# Mutations in an antibody Fv directed at an SMI1/KNR4 family protein

Target, an SMI1/KNR4 family protein from Neisseriaceae: MLDNLYPDVVLLAGGGQTPSCPVPPISPAPPPDYRALLRHPDDFEFSVNGCCVRIWNAAGCLGSVDNQHFGGFHAIKRHLPQALAMGDDGGGGLFLHMAGAAGKGLYYCRAADLDAAEAVKIADSLRGLLAEGQGRAQLAAL

Starting Fv, with heavy (HC) and light (LC) chains each numbered sequentially: VH: QVQLTESGPGLVAPSQSLSITCTVSGFSLTNYDVHWVRQPPGKGLEWLVVIESSGYTSYNSALKSRLSISKDNSKSQVFLKMNSLQTDDTAMYYCARDETLDYWGQGTTLTVSS VL: DIELTQSPATLSVTPGDSVSLSCRASQSIDYFLHWYQQKSHESPRLLIKYAKELESGIPSRFSGSGSGTDFTLSINSVETEDFGMYFCQQNDEEVHTFGGGTKLEIK

The two are predicted to dock like this:
Amino acid sequence: MLDNLYPDVVLLAGGGQTPSCPVPPISPAPPPDYRALLRHPDDFEFSVNGCCVRIWNAAGCLGSVDNQHFGGFHAIKRHLPQALAMGDDGGGGLFLHMAGAAGKGLYYCRAADLDAAEAVKIADSLRGLLAEGQGRAQLAAL
Amino acid sequence: QVQLTESGPGLVAPSQSLSITCTVSGFSLTNYDVHWVRQPPGKGLEWLVVIESSGYTSYNSALKSRLSISKDNSKSQVFLKMNSLQTDDTAMYYCARDETLDYWGQGTTLTVSS
Amino acid sequence: DIELTQSPATLSVTPGDSVSLSCRASQSIDYFLHWYQQKSHESPRLLIKYAKELESGIPSRFSGSGSGTDFTLSINSVETEDFGMYFCQQNDEEVHTFGGGTKLEIK
């Protein structure tokens, strides 16, 4: 995936915390294409056709799980218990792996309005977004 | 009720092609991955291929040149094709659901013999 | 490809014994390791997923442990219906692999 990025995707220098080794269990289970990124010492910051798409490593993802579990600022576990938050847009939006009205895939939802009816399917997968050119119109409309 | 059912030709001559179908019910192919796994008589399990809910495919490295997988979501069917069959391709062929292989079909036997 | 090495190849036990089956990965697979039982003339059955999570409907005498490269399936007080083959499988990478299996047989 990372060695075959779509032409409008730029990988920028990321930050974040280095995850534990081995990576502890994450629930719901991360999809296979996201698993390749979980062990990385930094989060991945992508520009996708000029839109910020930050994809968290395991430390970032697990930090989101803590908020989900206790109903923190994101409260994903409370409102979307079958979704896995895996990234953000730097502006209050979350990227979620979930099954929604348009099937299983990568969705976007604002953290302040966590509702399946408000989630917008961006791509069939993270690979679809980063390597296969999916989701450009959907990202532009956000 | 989740079910997977394999159907295939049973007996095939060497150098021919295998075509087998997994028919699924109780779940949608847009939400679940389907895998093919084979088991030669008296031997272990060998993973062959997956087709993901997205349509993405991944293949056993040693068999990639001979395998293809496709699906028809509306018919709830997954199709496996294997070319250039040899006698050591004789096995039970299973389809299984999800990344955890939580449900398996009963399998279909393929015998490759002259 | 990630190799999974199961040991022992065969384990002969009396009903009531407690046993442990080993699965070792050629590189870290974190927790992406699953265990299956296959009885004679049957399809495999998922027992444990994600190293430690017991599948619904599986008796509590089965448990899984380990992470990284070393994994164990434990059966507390083996019952007569437990004899058969046990396989581990990894789905950490796009190419999935099975271990060679452990045969659990009556002594």

All structures and effects described here were computed, and remain unverified by measurement.

1. With HC S54K + HC E99A + LC E94D in the sequence, predicted affinity was much lower. HC E99, in CDR-H3, had formed a salt bridge with target R35, and LC E94 another with target R127, while HC S54 grazed target D124. The candidate could not be placed reliably on the target. Alanine removes a charge and aspartate shortens its reach, so both bridges may have suffered, but no single mutation could be blamed.

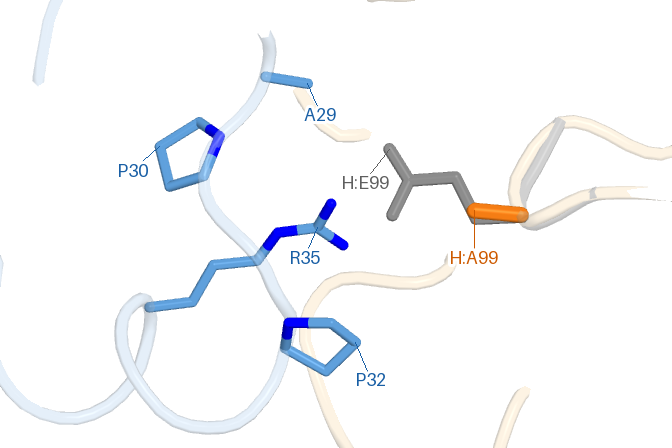
HC E99A overlaid on the earlier pose near target P32 and R35, with the old side chain gray, the new one orange and target residues blue. Only one of the repeated predictions is pictured each time, with dashes for its possible hydrogen bonds; some don't hold up in repeat predictions, and the text doesn't count them.

2. Modelled binding after HC E99R + LC D30E was far weaker. LC D30, in CDR-L1, had lain against target P22 and V23, hydrogen-bonded to the V23 backbone and paired with target R39. No dependable pose emerged. Arginine at HC 99 would face the like charge of target R35, and the longer glutamate may have fitted poorly at LC 30. The starting Fv remained the working design.

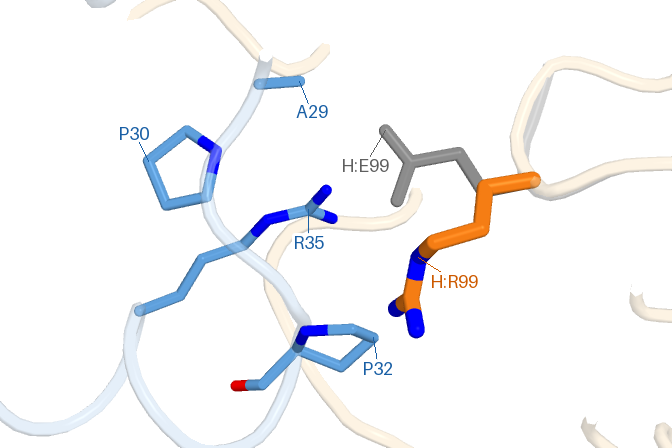
HC E99R overlaid on the earlier pose, with target A29, P30, P32 and R35.

3. HC N31H + HC S54L + LC S28Q was a heavy predicted loser for binding the target. HC N31 had hydrogen-bonded to the backbone of target K104. The serines had made only glancing contact, HC S54 with target D124 and LC S28 with target P22 and R39. All the replacements were larger, so crowding was plausible, but the candidate's position was too uncertain to show it.

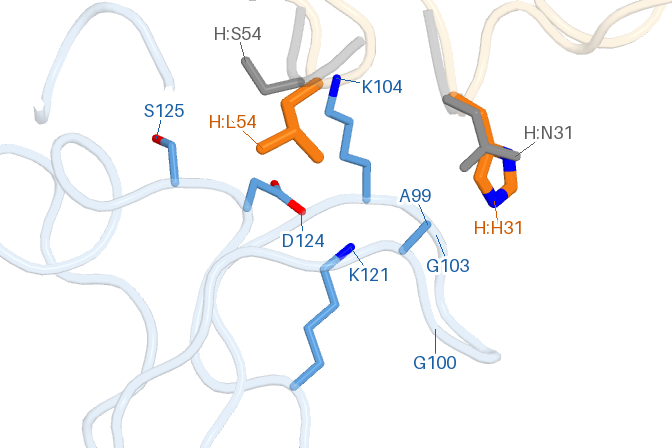
HC S54L and HC N31H overlaid on the earlier pose, near target G103, K104, D124 and S125.

4. For HC S54K + LC Y31L, computed binding moved sharply downward. LC Y31 had rested on target V23, P24 and P25 and hydrogen-bonded to the backbone of target I26. Aromatic faces suit proline rings, and leucine offers neither that face nor a hydrogen-bonding group. This may explain why the model found no settled complex, although the lysine near target D124 could also have contributed.

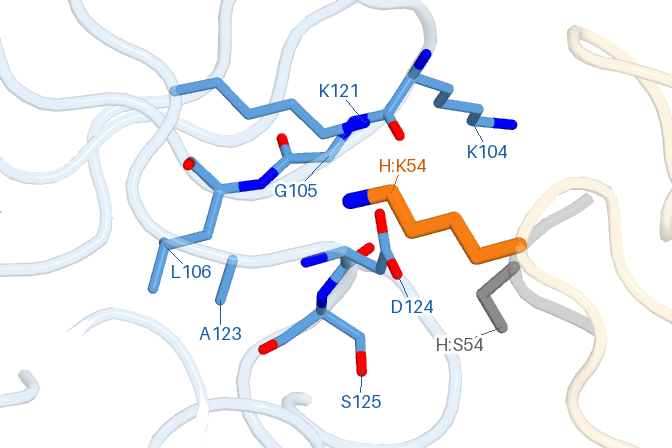
HC S54K overlaid on the earlier pose, near target K104, K121, D124 and S125.

5. LC E53Q yielded a tighter predicted binder. Neither residue at this CDR-L2 position kept steady contact with the target. Elsewhere, HC T30 gained a backbone-to-backbone hydrogen bond with target K104, LC Y31 bonded to the backbone of target P24, and LC F32 came against target V23. Removing the charge apparently acted indirectly, by a route the contacts did not reveal. This candidate became the working design.

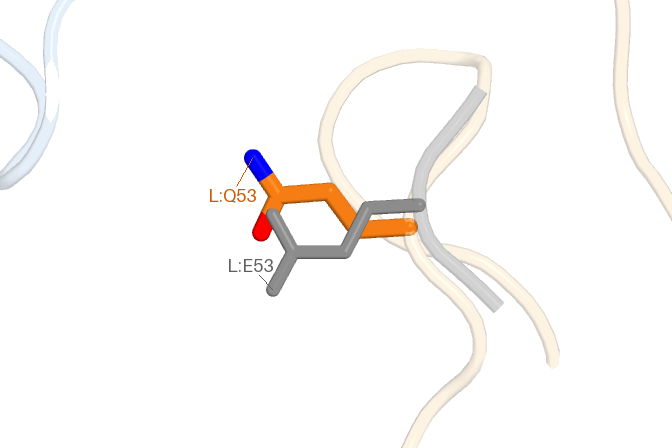
LC E53Q, with no target residue close enough to be drawn.

6. Under LC D30V, interaction with the target was predicted to be strongly disfavoured. No credible pose remained, and this time a single mutation was responsible. Valine might still cover target P22 and V23, but it cannot form a salt bridge with target R39 or a side-chain hydrogen bond. The position therefore seemed to need aspartate's polar chemistry as well as its small size.

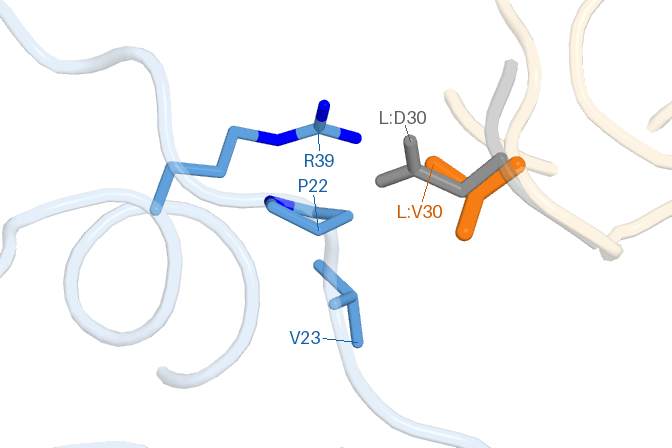
LC D30V beside target P22, V23 and R39.

7. Once LC N91S + LC V95T was introduced into CDR-L3, expected affinity was higher. LC S91 kept the hydrogen bond that asparagine had made to target R35 through the binder's backbone, a bond needing no particular side chain. LC 95 had no lasting target contact before or after. The contacts thus left the gain unexplained, and both mutations were carried forward.

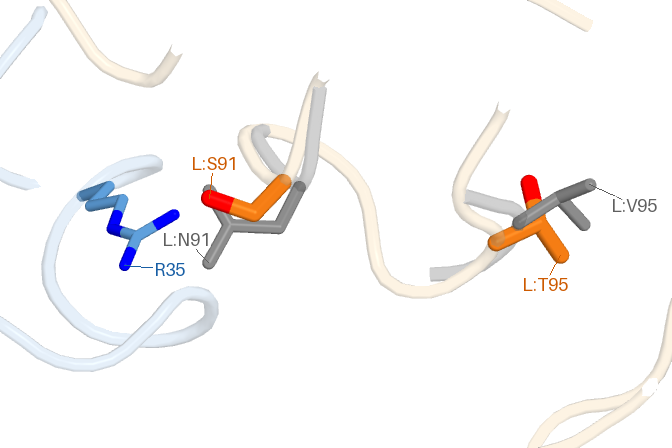
LC N91S and LC V95T, with target R35.

8. Predicted binding after LC F32W was much weaker. The phenylalanine had lain against target V23 and R35. Tryptophan kept R35 and reached target P30 but left V23, and LC D92 lost its backbone hydrogen bond to R35. The larger ring probably disturbed the close fit around this arginine.

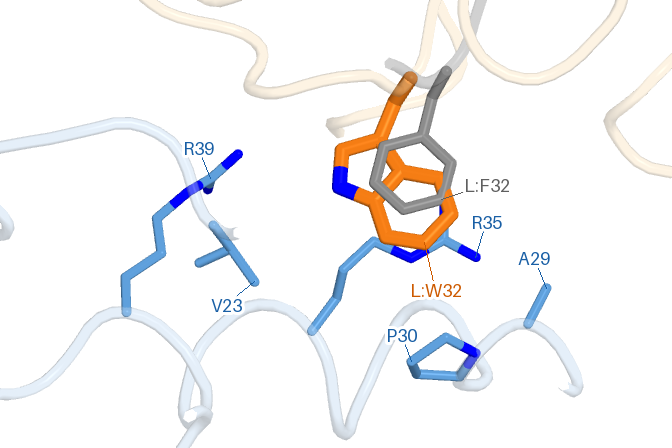
LC F32W among target V23, A29, P30, R35 and R39.

9. LC D92H came out as a loser for binding in the model. The aspartate had formed a salt bridge with target R39 and a backbone hydrogen bond to target R35. Histidine lay against R39 and hydrogen-bonded to it, but kept neither original interaction. A largely neutral ring appeared to be a poorer partner than a carboxylate for these helical arginines.

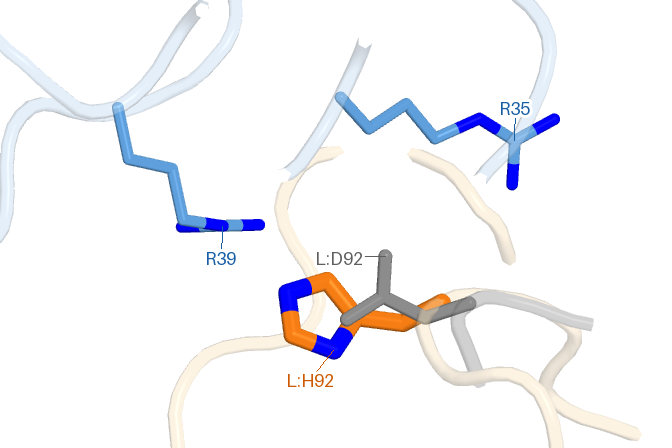
LC D92H beside target R35 and R39.

10. With HC E99S + LC D30I + LC Y31V, the predicted direction of binding was steeply downward. These mutations removed acidic partners of target R35 and R39, along with the aromatic ring covering target V23 to P25. The complex could not be modelled with any certainty. Isoleucine at LC 30 resembled the valine of candidate 6 and might have sufficed to cause the loss.

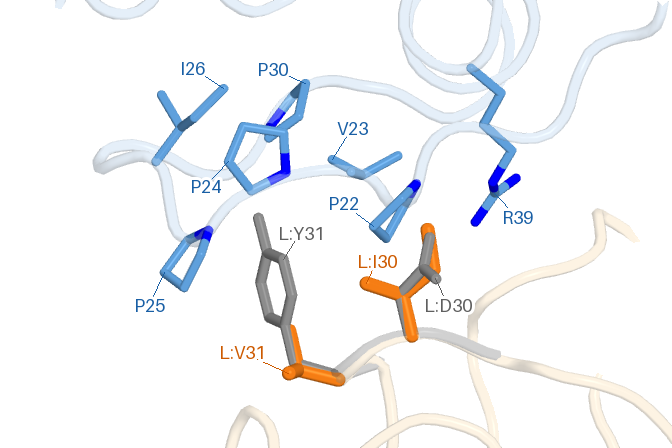
LC Y31V and LC D30I overlaid on the earlier pose, along target P22 to I26 and near R39.

11. LC F32L + LC D92S gave a far looser computed binder. Leucine replaced the flat ring that had met target V23 and R35, and serine removed the charge paired with target R39. No trustworthy arrangement was found. Both positions had been sensitive when mutated alone, so either change could have mattered. Candidate 7 remained the working design.

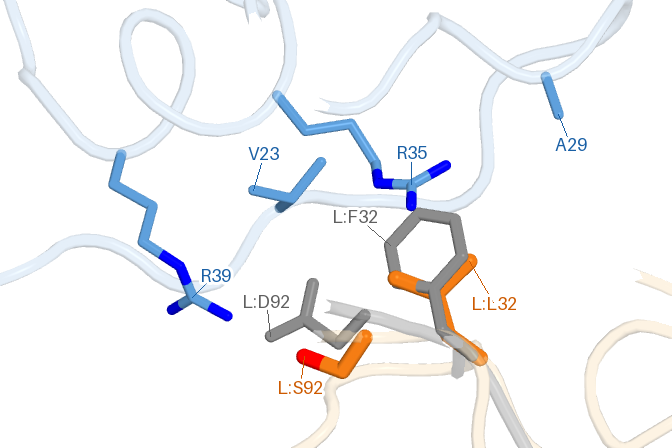
LC F32L and LC D92S, with target V23, A29, R35 and R39.

12. Under HC Y56R + LC Y31W + LC E93I, modelled interaction with the target was favoured. LC W31 kept the tyrosine's hold on target V23, P24 and P25 and spread onto I26, A29 and P30. It hydrogen-bonded to the target backbone at V23 and P24, where tyrosine had used P24 and I26. The broad indole seemed well matched to this proline-rich loop. HC Y56 had leaned on target R127, whereas arginine formed a salt bridge with target E132 while lying near R127's like charge. LC 93 made no steady contact in either form, and LC D92 gained a salt bridge with target R35. Credit could not be divided, and all three mutations entered the working design.

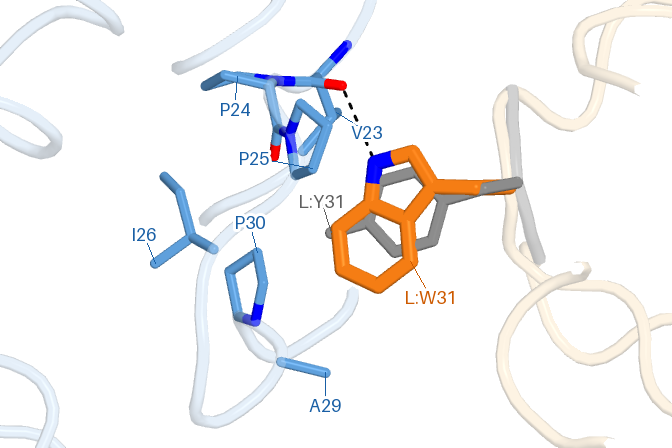
LC Y31W against target V23, P24, P25, I26, A29 and P30.

13. When HC T30M + HC S54R + LC Y50L was added, predicted affinity was far lower. HC M30 kept the backbone bond to target K104 and added contact with target A102 and G103. HC R54 stayed against target D124, as serine had, and gained a hydrogen bond to S125 and a salt bridge with E132, but approached the positive R127. LC L50 only brushed target A29, on which tyrosine had rested. Repulsion and the lost aromatic contact may have outweighed the additions. The candidate was set aside.

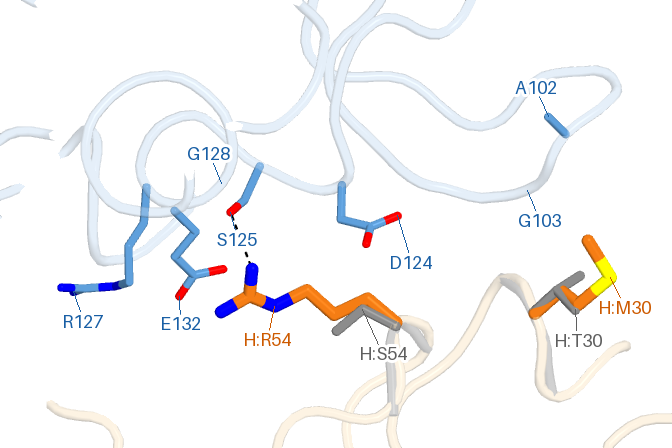
HC S54R and HC T30M, near target A102, G103, D124, S125, R127 and E132.

14. Computed binding after LC W31Y + LC S91D was weaker. Tyrosine returned to its earlier, narrower footprint, giving up target A29 and P30. LC D91 kept the backbone bond to target R35 and added a salt bridge with it, but HC E99 lost its own, suggesting that the acids competed. HC S53 also came against target K104. Reduced loop coverage was a plausible cause of the decline, though it was not isolated.

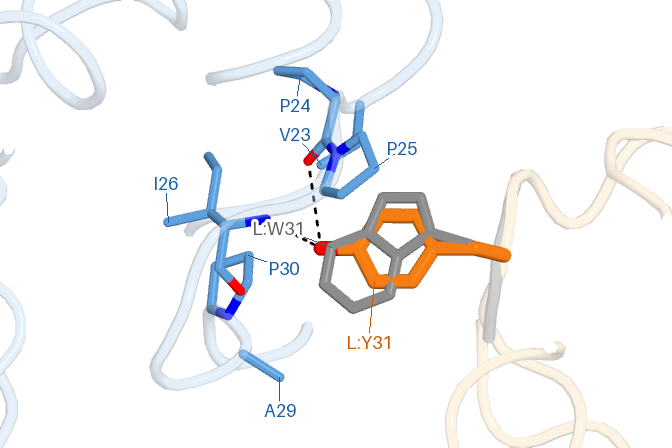
LC W31Y against target V23 to I26, A29 and P30.

Candidate 12 was the best overall, with a confidently modelled interface and much stronger predicted binding than the starting Fv. It carried HC Y56R and LC Y31W + E53Q + N91S + E93I + V95T.

Final sequence: VH: QVQLTESGPGLVAPSQSLSITCTVSGFSLTNYDVHWVRQPPGKGLEWLVVIESSGRTSYNSALKSRLSISKDNSKSQVFLKMNSLQTDDTAMYYCARDETLDYWGQGTTLTVSS VL: DIELTQSPATLSVTPGDSVSLSCRASQSIDWFLHWYQQKSHESPRLLIKYAKQLESGIPSRFSGSGSGTDFTLSINSVETEDFGMYFCQQSDIETHTFGGGTKLEIK

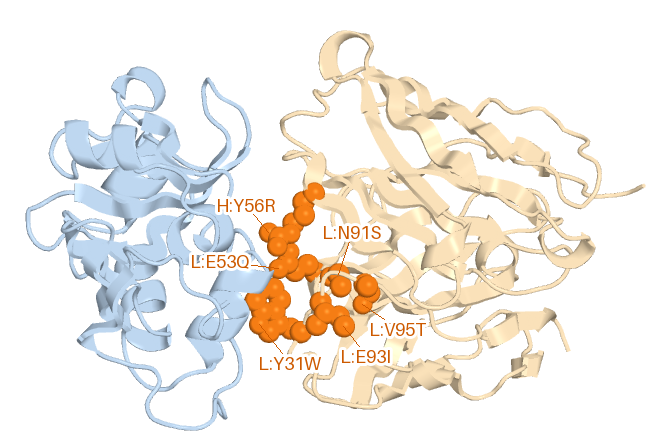
The final complex, with the target pale blue, the binder pale orange and side chains that differ from the start as orange spheres.

The predictions favoured a binder that covered the target's proline-rich loop and met its helical arginines with acids. On the loop, they favoured a broad aromatic at LC 31, with tryptophan in the best design, phenylalanine at LC 32 between target V23 and R35, and tyrosine at LC 50 against target A29. Target R35 and R39 were best served by aspartates at LC 30 and LC 92 and glutamate at HC 99. Beyond these, HC T30 and N31 held the backbone of target K104, and HC R56 reached target E132. Neutral glutamine was preferred to glutamate at LC 53, outside the contact surface.

The clearest things to avoid, each tested alone, were valine at LC 30, tryptophan at LC 32 and histidine at LC 92. Aliphatic residues at LC 31, loss of the acid at HC 99, larger residues at HC 54 and an extra acid at LC 91 also accompanied predicted losses, but only in combination with other mutations.